Student: What surface does this 70-residue minibinder cover on its target, a phosphate phosphatase from Pseudomonadota?

Target: MGKNQNVAKRNGVEQLTPARALIAELVRRYWVLGMECSLLEIQKLAWLLERAIERAGLPSLDLRFAPHKYGPYADRLRHLLDGLDGSYLHCHKRISDADPLDVIWFDDAHKTQVQTYLKTQARAYEPALNATAALIDGFESPFGMELLATVDWLLAREHVAPTVTAVREGLRHWRGGPQAAARKNRLFDDRALAYALERLSAVPATP

Starting binder: MSNLSKETREELIKLAKRLLRNGLPKGRPNYHEAAILAEAFKEEDGLSDDEYEFLMQYIEDYIKEEEKKQ

Predicted structure:
Amino acid sequence: MGKNQNVAKRNGVEQLTPARALIAELVRRYWVLGMECSLLEIQKLAWLLERAIERAGLPSLDLRFAPHKYGPYADRLRHLLDGLDGSYLHCHKRISDADPLDVIWFDDAHKTQVQTYLKTQARAYEPALNATAALIDGFESPFGMELLATVDWLLAREHVAPTVTAVREGLRHWRGGPQAAARKNRLFDDRALAYALERLSAVPATP
Amino acid sequence: MSNLSKETREELIKLAKRLLRNGLPKGRPNYHEAAILAEAFKEEDGLSDDEYEFLMQYIEDYIKEEEKKQ
């Protein structure tokens, strides 16, 4: 029930919340870098954002990520995106019908509205937003975002030791299923895992 | 391939470029990684056989061209 795209659209203007503003802004920043952003990438952005919010001791967006074929995934984020569809975000089809690699883009007509909300009602989240943007720098692609999010999930939720050997073992037992585990083990070589671990080691562990 | 519109080919080229971008500091385009990512479309039925063939041919050609720059 916490997703009501129909209520917002009946009023004619989508109302922002911290979650809506933060997600829309991450998509906007992704595109400012010249990078197309897909549904898969937005799921990973939101996971990494939730982790940054957690580290900062801020109220959770309550997206409830779980392991999935392509990494951490949240059904609640799909509903949040439906509420943004046709106003702050766009896709060539309904976002509810988007495949993992379908492109989703920010509506520049709403840039100022999002920026203002982020500097006022959602100001407390600014450090988490900026930490997320810094963390993903250089990883903006389907490959990089899945890599970073998957390794972070293993460290944070499966409590895997931060070594290539331990992470590779964690991939073999990926709780998204045996086909997903096999795919990730083929997709990420030791070099990729090492880069992701190096990037994640630079992030403060806890407040 | 023979029945792909110009718009479809342009979108597949954009997709290919995204699949080839690994985003790592010392990374280079990698066919193996792009092919594994592209498997999602086969499993999700997101691309026709002709679309998939075009995508993978473009990726292969792109990597051959990058190798000439070495």

Tutor: It covers a hydrophobic patch around target F143, L187 and Y195, extending to Y70 and L101, with charged residues such as K69 and R186 at the edges. All structures and binding effects here come from computation, not measurement.

Student: What do binder changes L15F, E39Q and F41L do?

Tutor: They are predicted to diminish binding greatly. Binder L15 grazes target L101, F41 rests against it, and E39 forms a salt bridge with target R186. The variant has no reliable placement, so lost charge and altered packing are only possible causes.

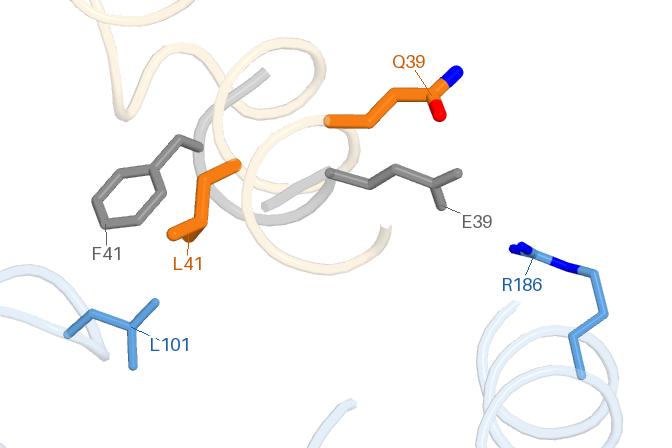
Binder F41L and E39Q on the earlier pose near target L101 and R186, with old side chains gray, new ones orange and target residues blue. In every panel, a dashed line is a polar contact in that particular model; only those that persist from model to model count as bonds in the text.

Student: And L37Y alone?

Tutor: That variant is predicted to bind far more weakly than the start. Binder L37, in helix 2, lies against target F143 and L187. Tyrosine is larger and more polar, but its placement is too uncertain to explain the loss.

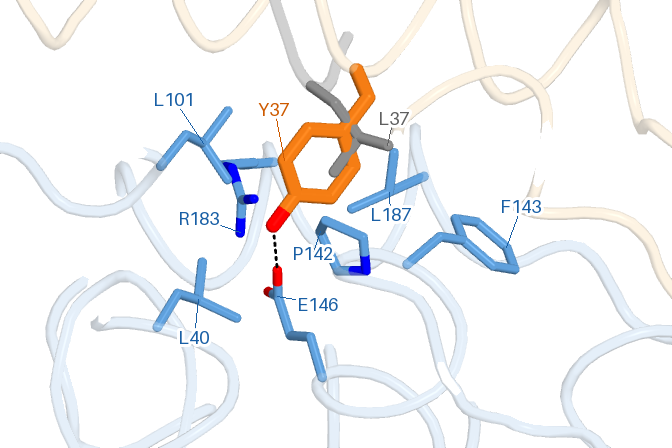
Binder L37Y near target P142, F143, E146 and L187.

Student: What about G23A, L24I and K26F in the loop?

Tutor: These are predicted to diminish binding sharply. Binder L24 touches target A192 and Y195, while G23 and K26 only skim the surface. No dependable pose emerges; replacing glycine or adding bulk may distort the loop.

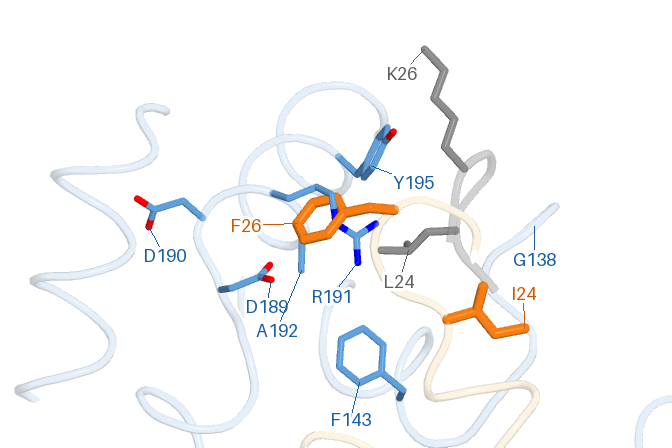
Binder K26F and L24I on the earlier pose near target R191, A192 and Y195.

Student: How do N22F, E33I and E44D fare?

Tutor: The binder is predicted to bind much more weakly. Its original N22 and E33 both touch target F143, and its E44 touches target P100. The new contacts are unresolved, and no single change can take the blame.

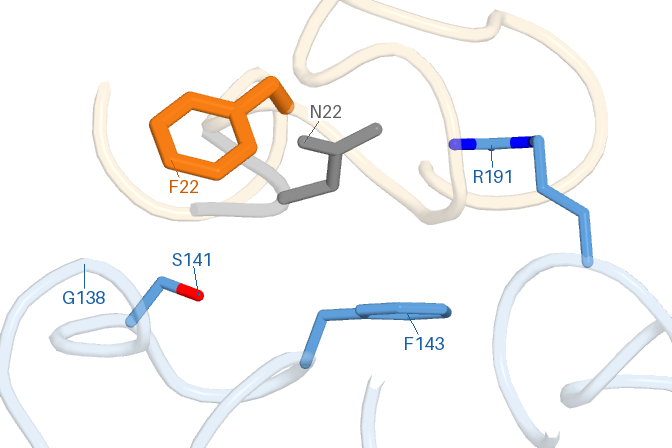
Binder N22F on the earlier pose near target S141 and F143.

Student: And R21N, G23A and L24I?

Tutor: They are predicted to diminish binding greatly, so the start remains the running best. Binder R21 hydrogen-bonds to target E140 and S141, near the loop contacts of G23 and L24. Asparagine may lack arginine's reach, though no trustworthy pose confirms this.

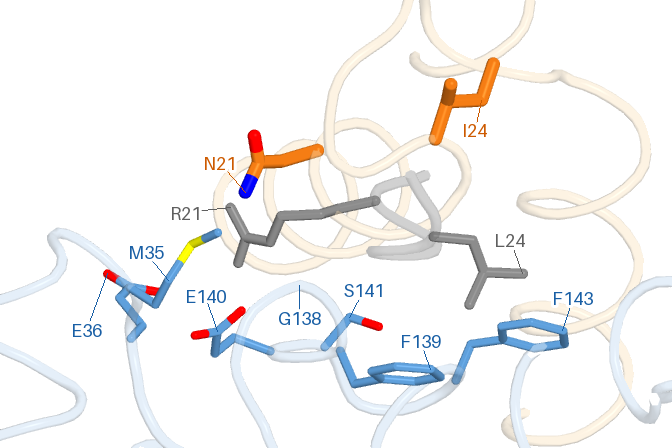
Binder R21N and L24I near target M35, E140, S141 and F143.

Student: What happens with E33I, L37Y and D45R?

Tutor: This combination is predicted to boost binding and becomes the running best. Binder I33 keeps glutamate's contacts with target F143 and L187 without placing a negative charge near D189. Binder Y37 retains leucine's packing and adds hydrogen bonds to target E146 and the P142 backbone. Binder R45, unlike the unengaged aspartate, forms salt bridges with target D99 and D102, although positive K93 is close.

L37Y and E33I each appear in weaker variants, so their value seems to depend on context. This trial cannot divide the credit.

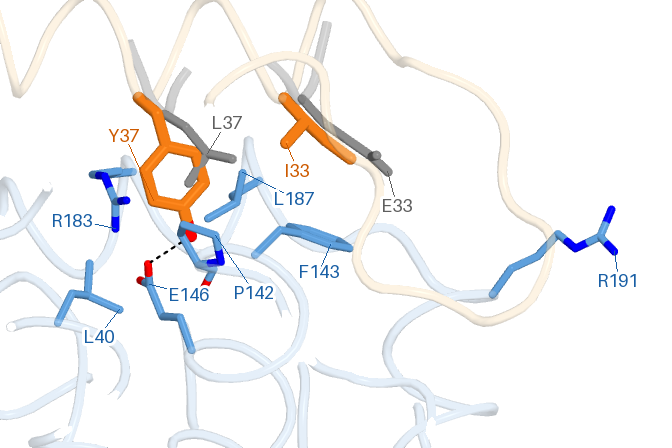
Binder L37Y and E33I near target P142, F143, E146 and L187.

Student: From there, what about I33M and R45H?

Tutor: The pair is predicted to diminish binding severely. Binder I33 sits against target F143 and L187, and R45 pairs with target aspartates. Flexible methionine and mostly neutral histidine may serve these roles poorly, but the variant cannot be placed reliably.

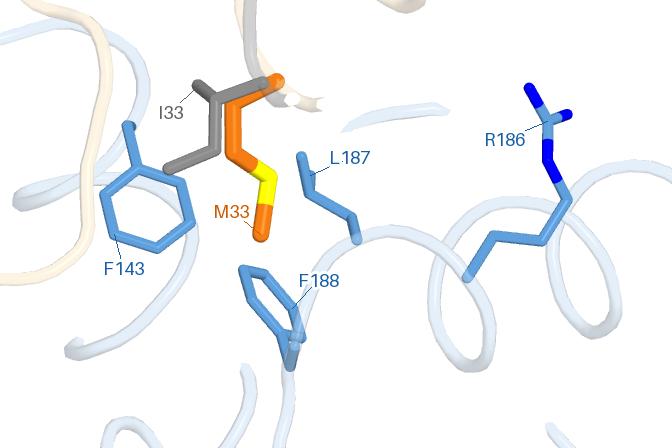
Binder I33M on the earlier pose near target F143 and L187.

Student: And L24M with A40D?

Tutor: This design is predicted to bind more tightly, and both changes carry forward. Binder M24 touches target F139, F143 and Y195, just as leucine does. Binder D40 keeps alanine's contact with target Y70 and adds salt bridges to K69 and R183, making charge pairing the likelier source of the gain.

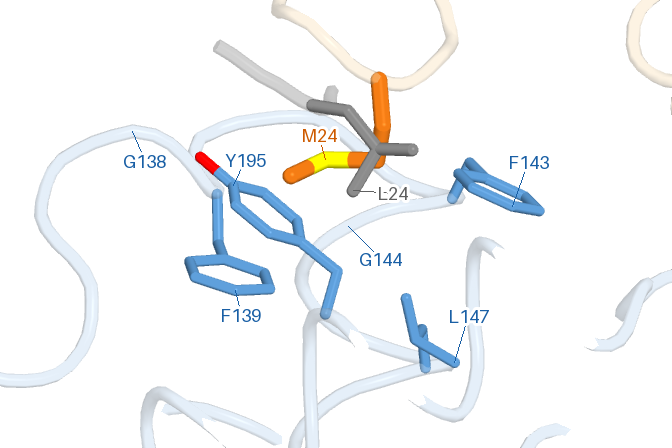
Binder L24M near target F139, F143 and Y195.

Student: What do Y37R and R45W do?

Tutor: They are predicted to diminish binding greatly. Binder R37 forms a salt bridge with target E146, but gives up tyrosine's packing against L101, F143 and L187 and approaches positive R183. Binder W45 contacts target D99, L101 and D102 without arginine's salt bridge. Either trade could be costly.

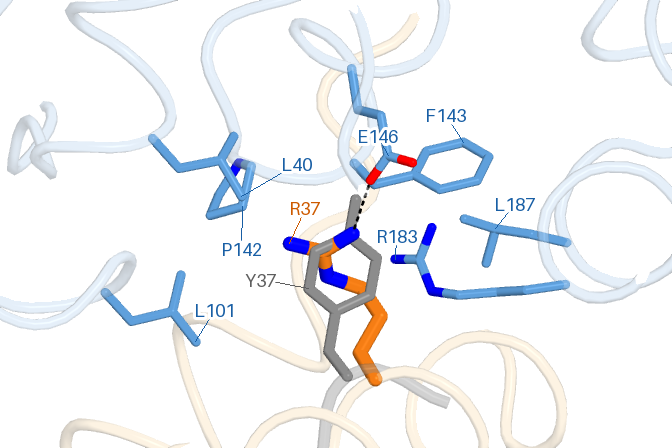
Binder Y37R near target F143, E146, R183 and L187.

Student: What about M24L, restoring leucine?

Tutor: It is predicted to boost binding, giving a new running best. Both side chains touch target F139, F143 and Y195, so the contacts do not explain the preference. This design differs from the E33I, L37Y, D45R variant only by A40D, which isolates that aspartate as favorable.

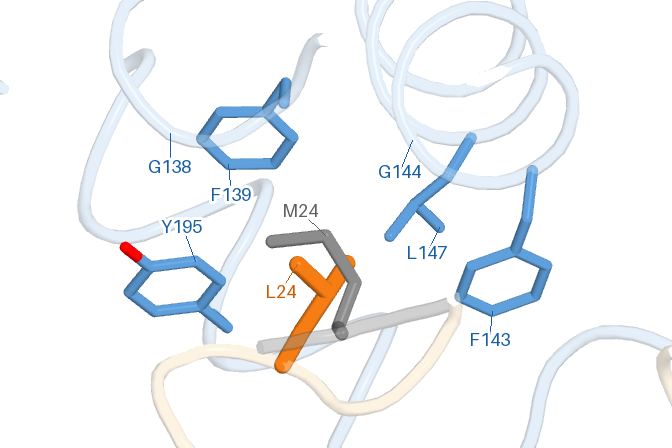
Binder M24L near target F139, F143 and Y195.

Student: And P25I next door?

Tutor: The variant is predicted to bind more weakly. Binder I25 keeps proline's contact with target Y195 and adds A192. Proline's rigidity may matter more to the loop than the extra contact.

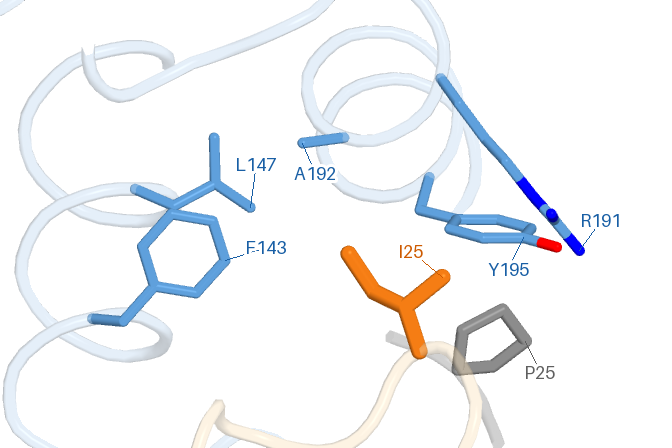
Binder P25I near target A192 and Y195.

Student: How about R21L and L24E?

Tutor: Together they are predicted to diminish binding steeply. Binder L21 loses the hydrogen bonds to target E140 and S141, merely brushing the latter. Binder E24 loses leucine's aromatic partners and lies near target D189, where repulsion is plausible.

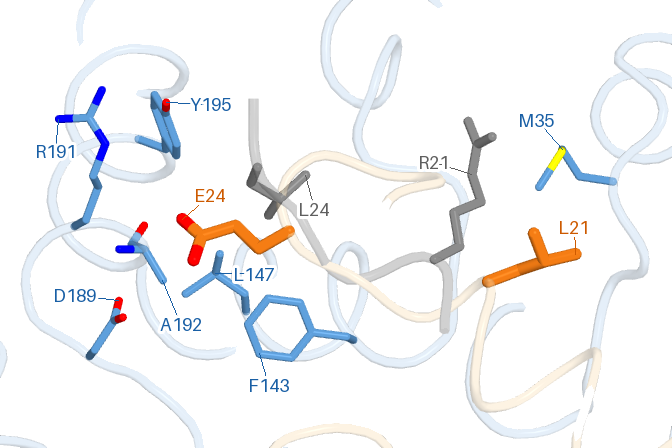
Binder L24E and R21L near target M35, F143, D189 and Y195.

Student: What follows from K14H and I36Y?

Tutor: The design is predicted to bind far more weakly. Binder H14, in helix 1, hydrogen-bonds to target E36, which lysine simply touches. Binder Y36 keeps isoleucine's contacts with target R186 and L187 and adds a hydrogen bond to R186. These contacts leave the loss unexplained.

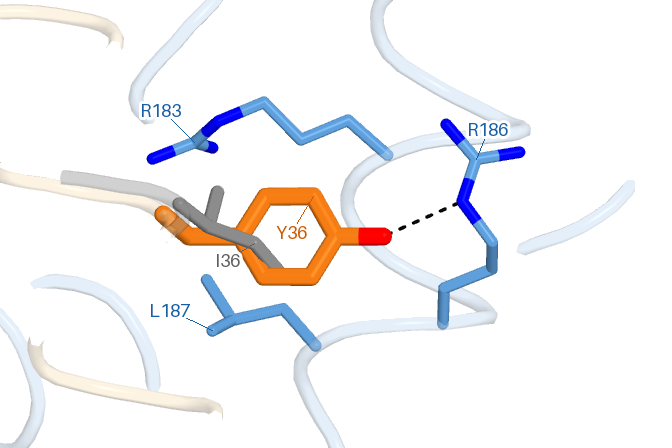
Binder I36Y near target R183, R186 and L187.

Student: And I33A, Y37Q and E44Q?

Tutor: These are predicted to diminish binding greatly. Binder positions 33 and 37 still touch target F143, but Q37 lacks tyrosine's contacts with P142, L187 and E146. Binder Q44 keeps target P100 while losing glutamate's salt bridge to K69 and hydrogen bond to Y70. Both packing and polar losses may contribute.

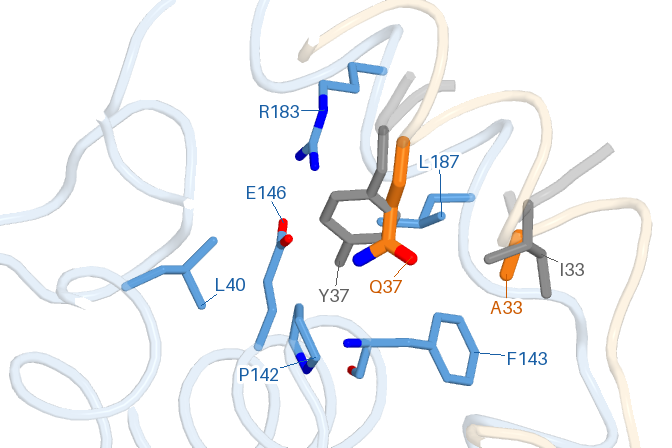
Binder Y37Q and I33A near target P142, F143, E146 and L187.

Student: What does H32W do?

Tutor: With tryptophan, the binder is predicted to bind more weakly. Its H32 only grazes target R186, and W32 finds no lasting partner, so the larger ring appears to add nothing to the interface.

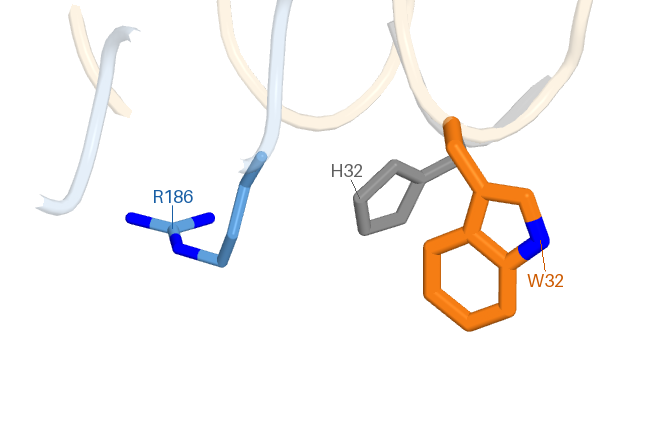
Binder H32W near target R186.

Student: And E11F?

Tutor: It is predicted to diminish binding. Neither side chain at this helix 1 position consistently touches the target, so the contacts offer no explanation.

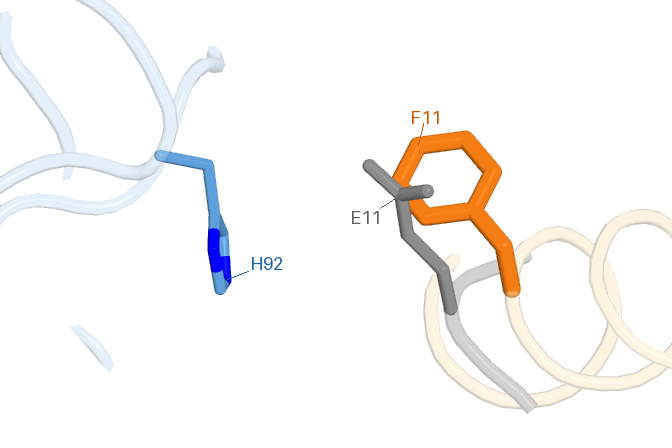
Binder E11F near target H92.

Student: Which design is best overall?

Tutor: The one carrying E33I, L37Y, A40D and D45R, which is predicted to bind far more tightly than the start.

Final binder: MSNLSKETREELIKLAKRLLRNGLPKGRPNYHIAAIYAEDFKEERGLSDDEYEFLMQYIEDYIKEEEKKQ

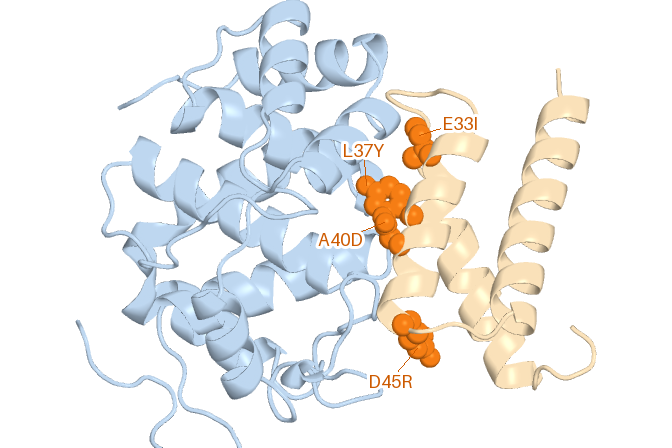
The whole final complex, with the target pale blue, the binder pale orange and side chains that differ from the start as orange spheres.

Student: So what does this target want from a binder?

Tutor: The predictions favor hydrophobic packing around target F143, supplied by binder L24, I33 and Y37, with binder I36 against target L187 and F41 against target L101. Leucine is preferred to methionine at 24. Tyrosine at 37 also reaches target E146, but is favored only alongside I33 and R45.

Around that patch, they favor acidic side chains facing positive ones: binder D40 toward target K69 and R183 and, less certainly, binder E39 and E44 toward target R186 and K69. The preferred design also keeps binder R18 and R21 for hydrogen bonds to the target backbone, and proline at 25.

They disfavor large aromatics at binder 11 and 32 and, judging from combined changes, charged side chains at 24 or 37, where the target offers hydrophobic packing.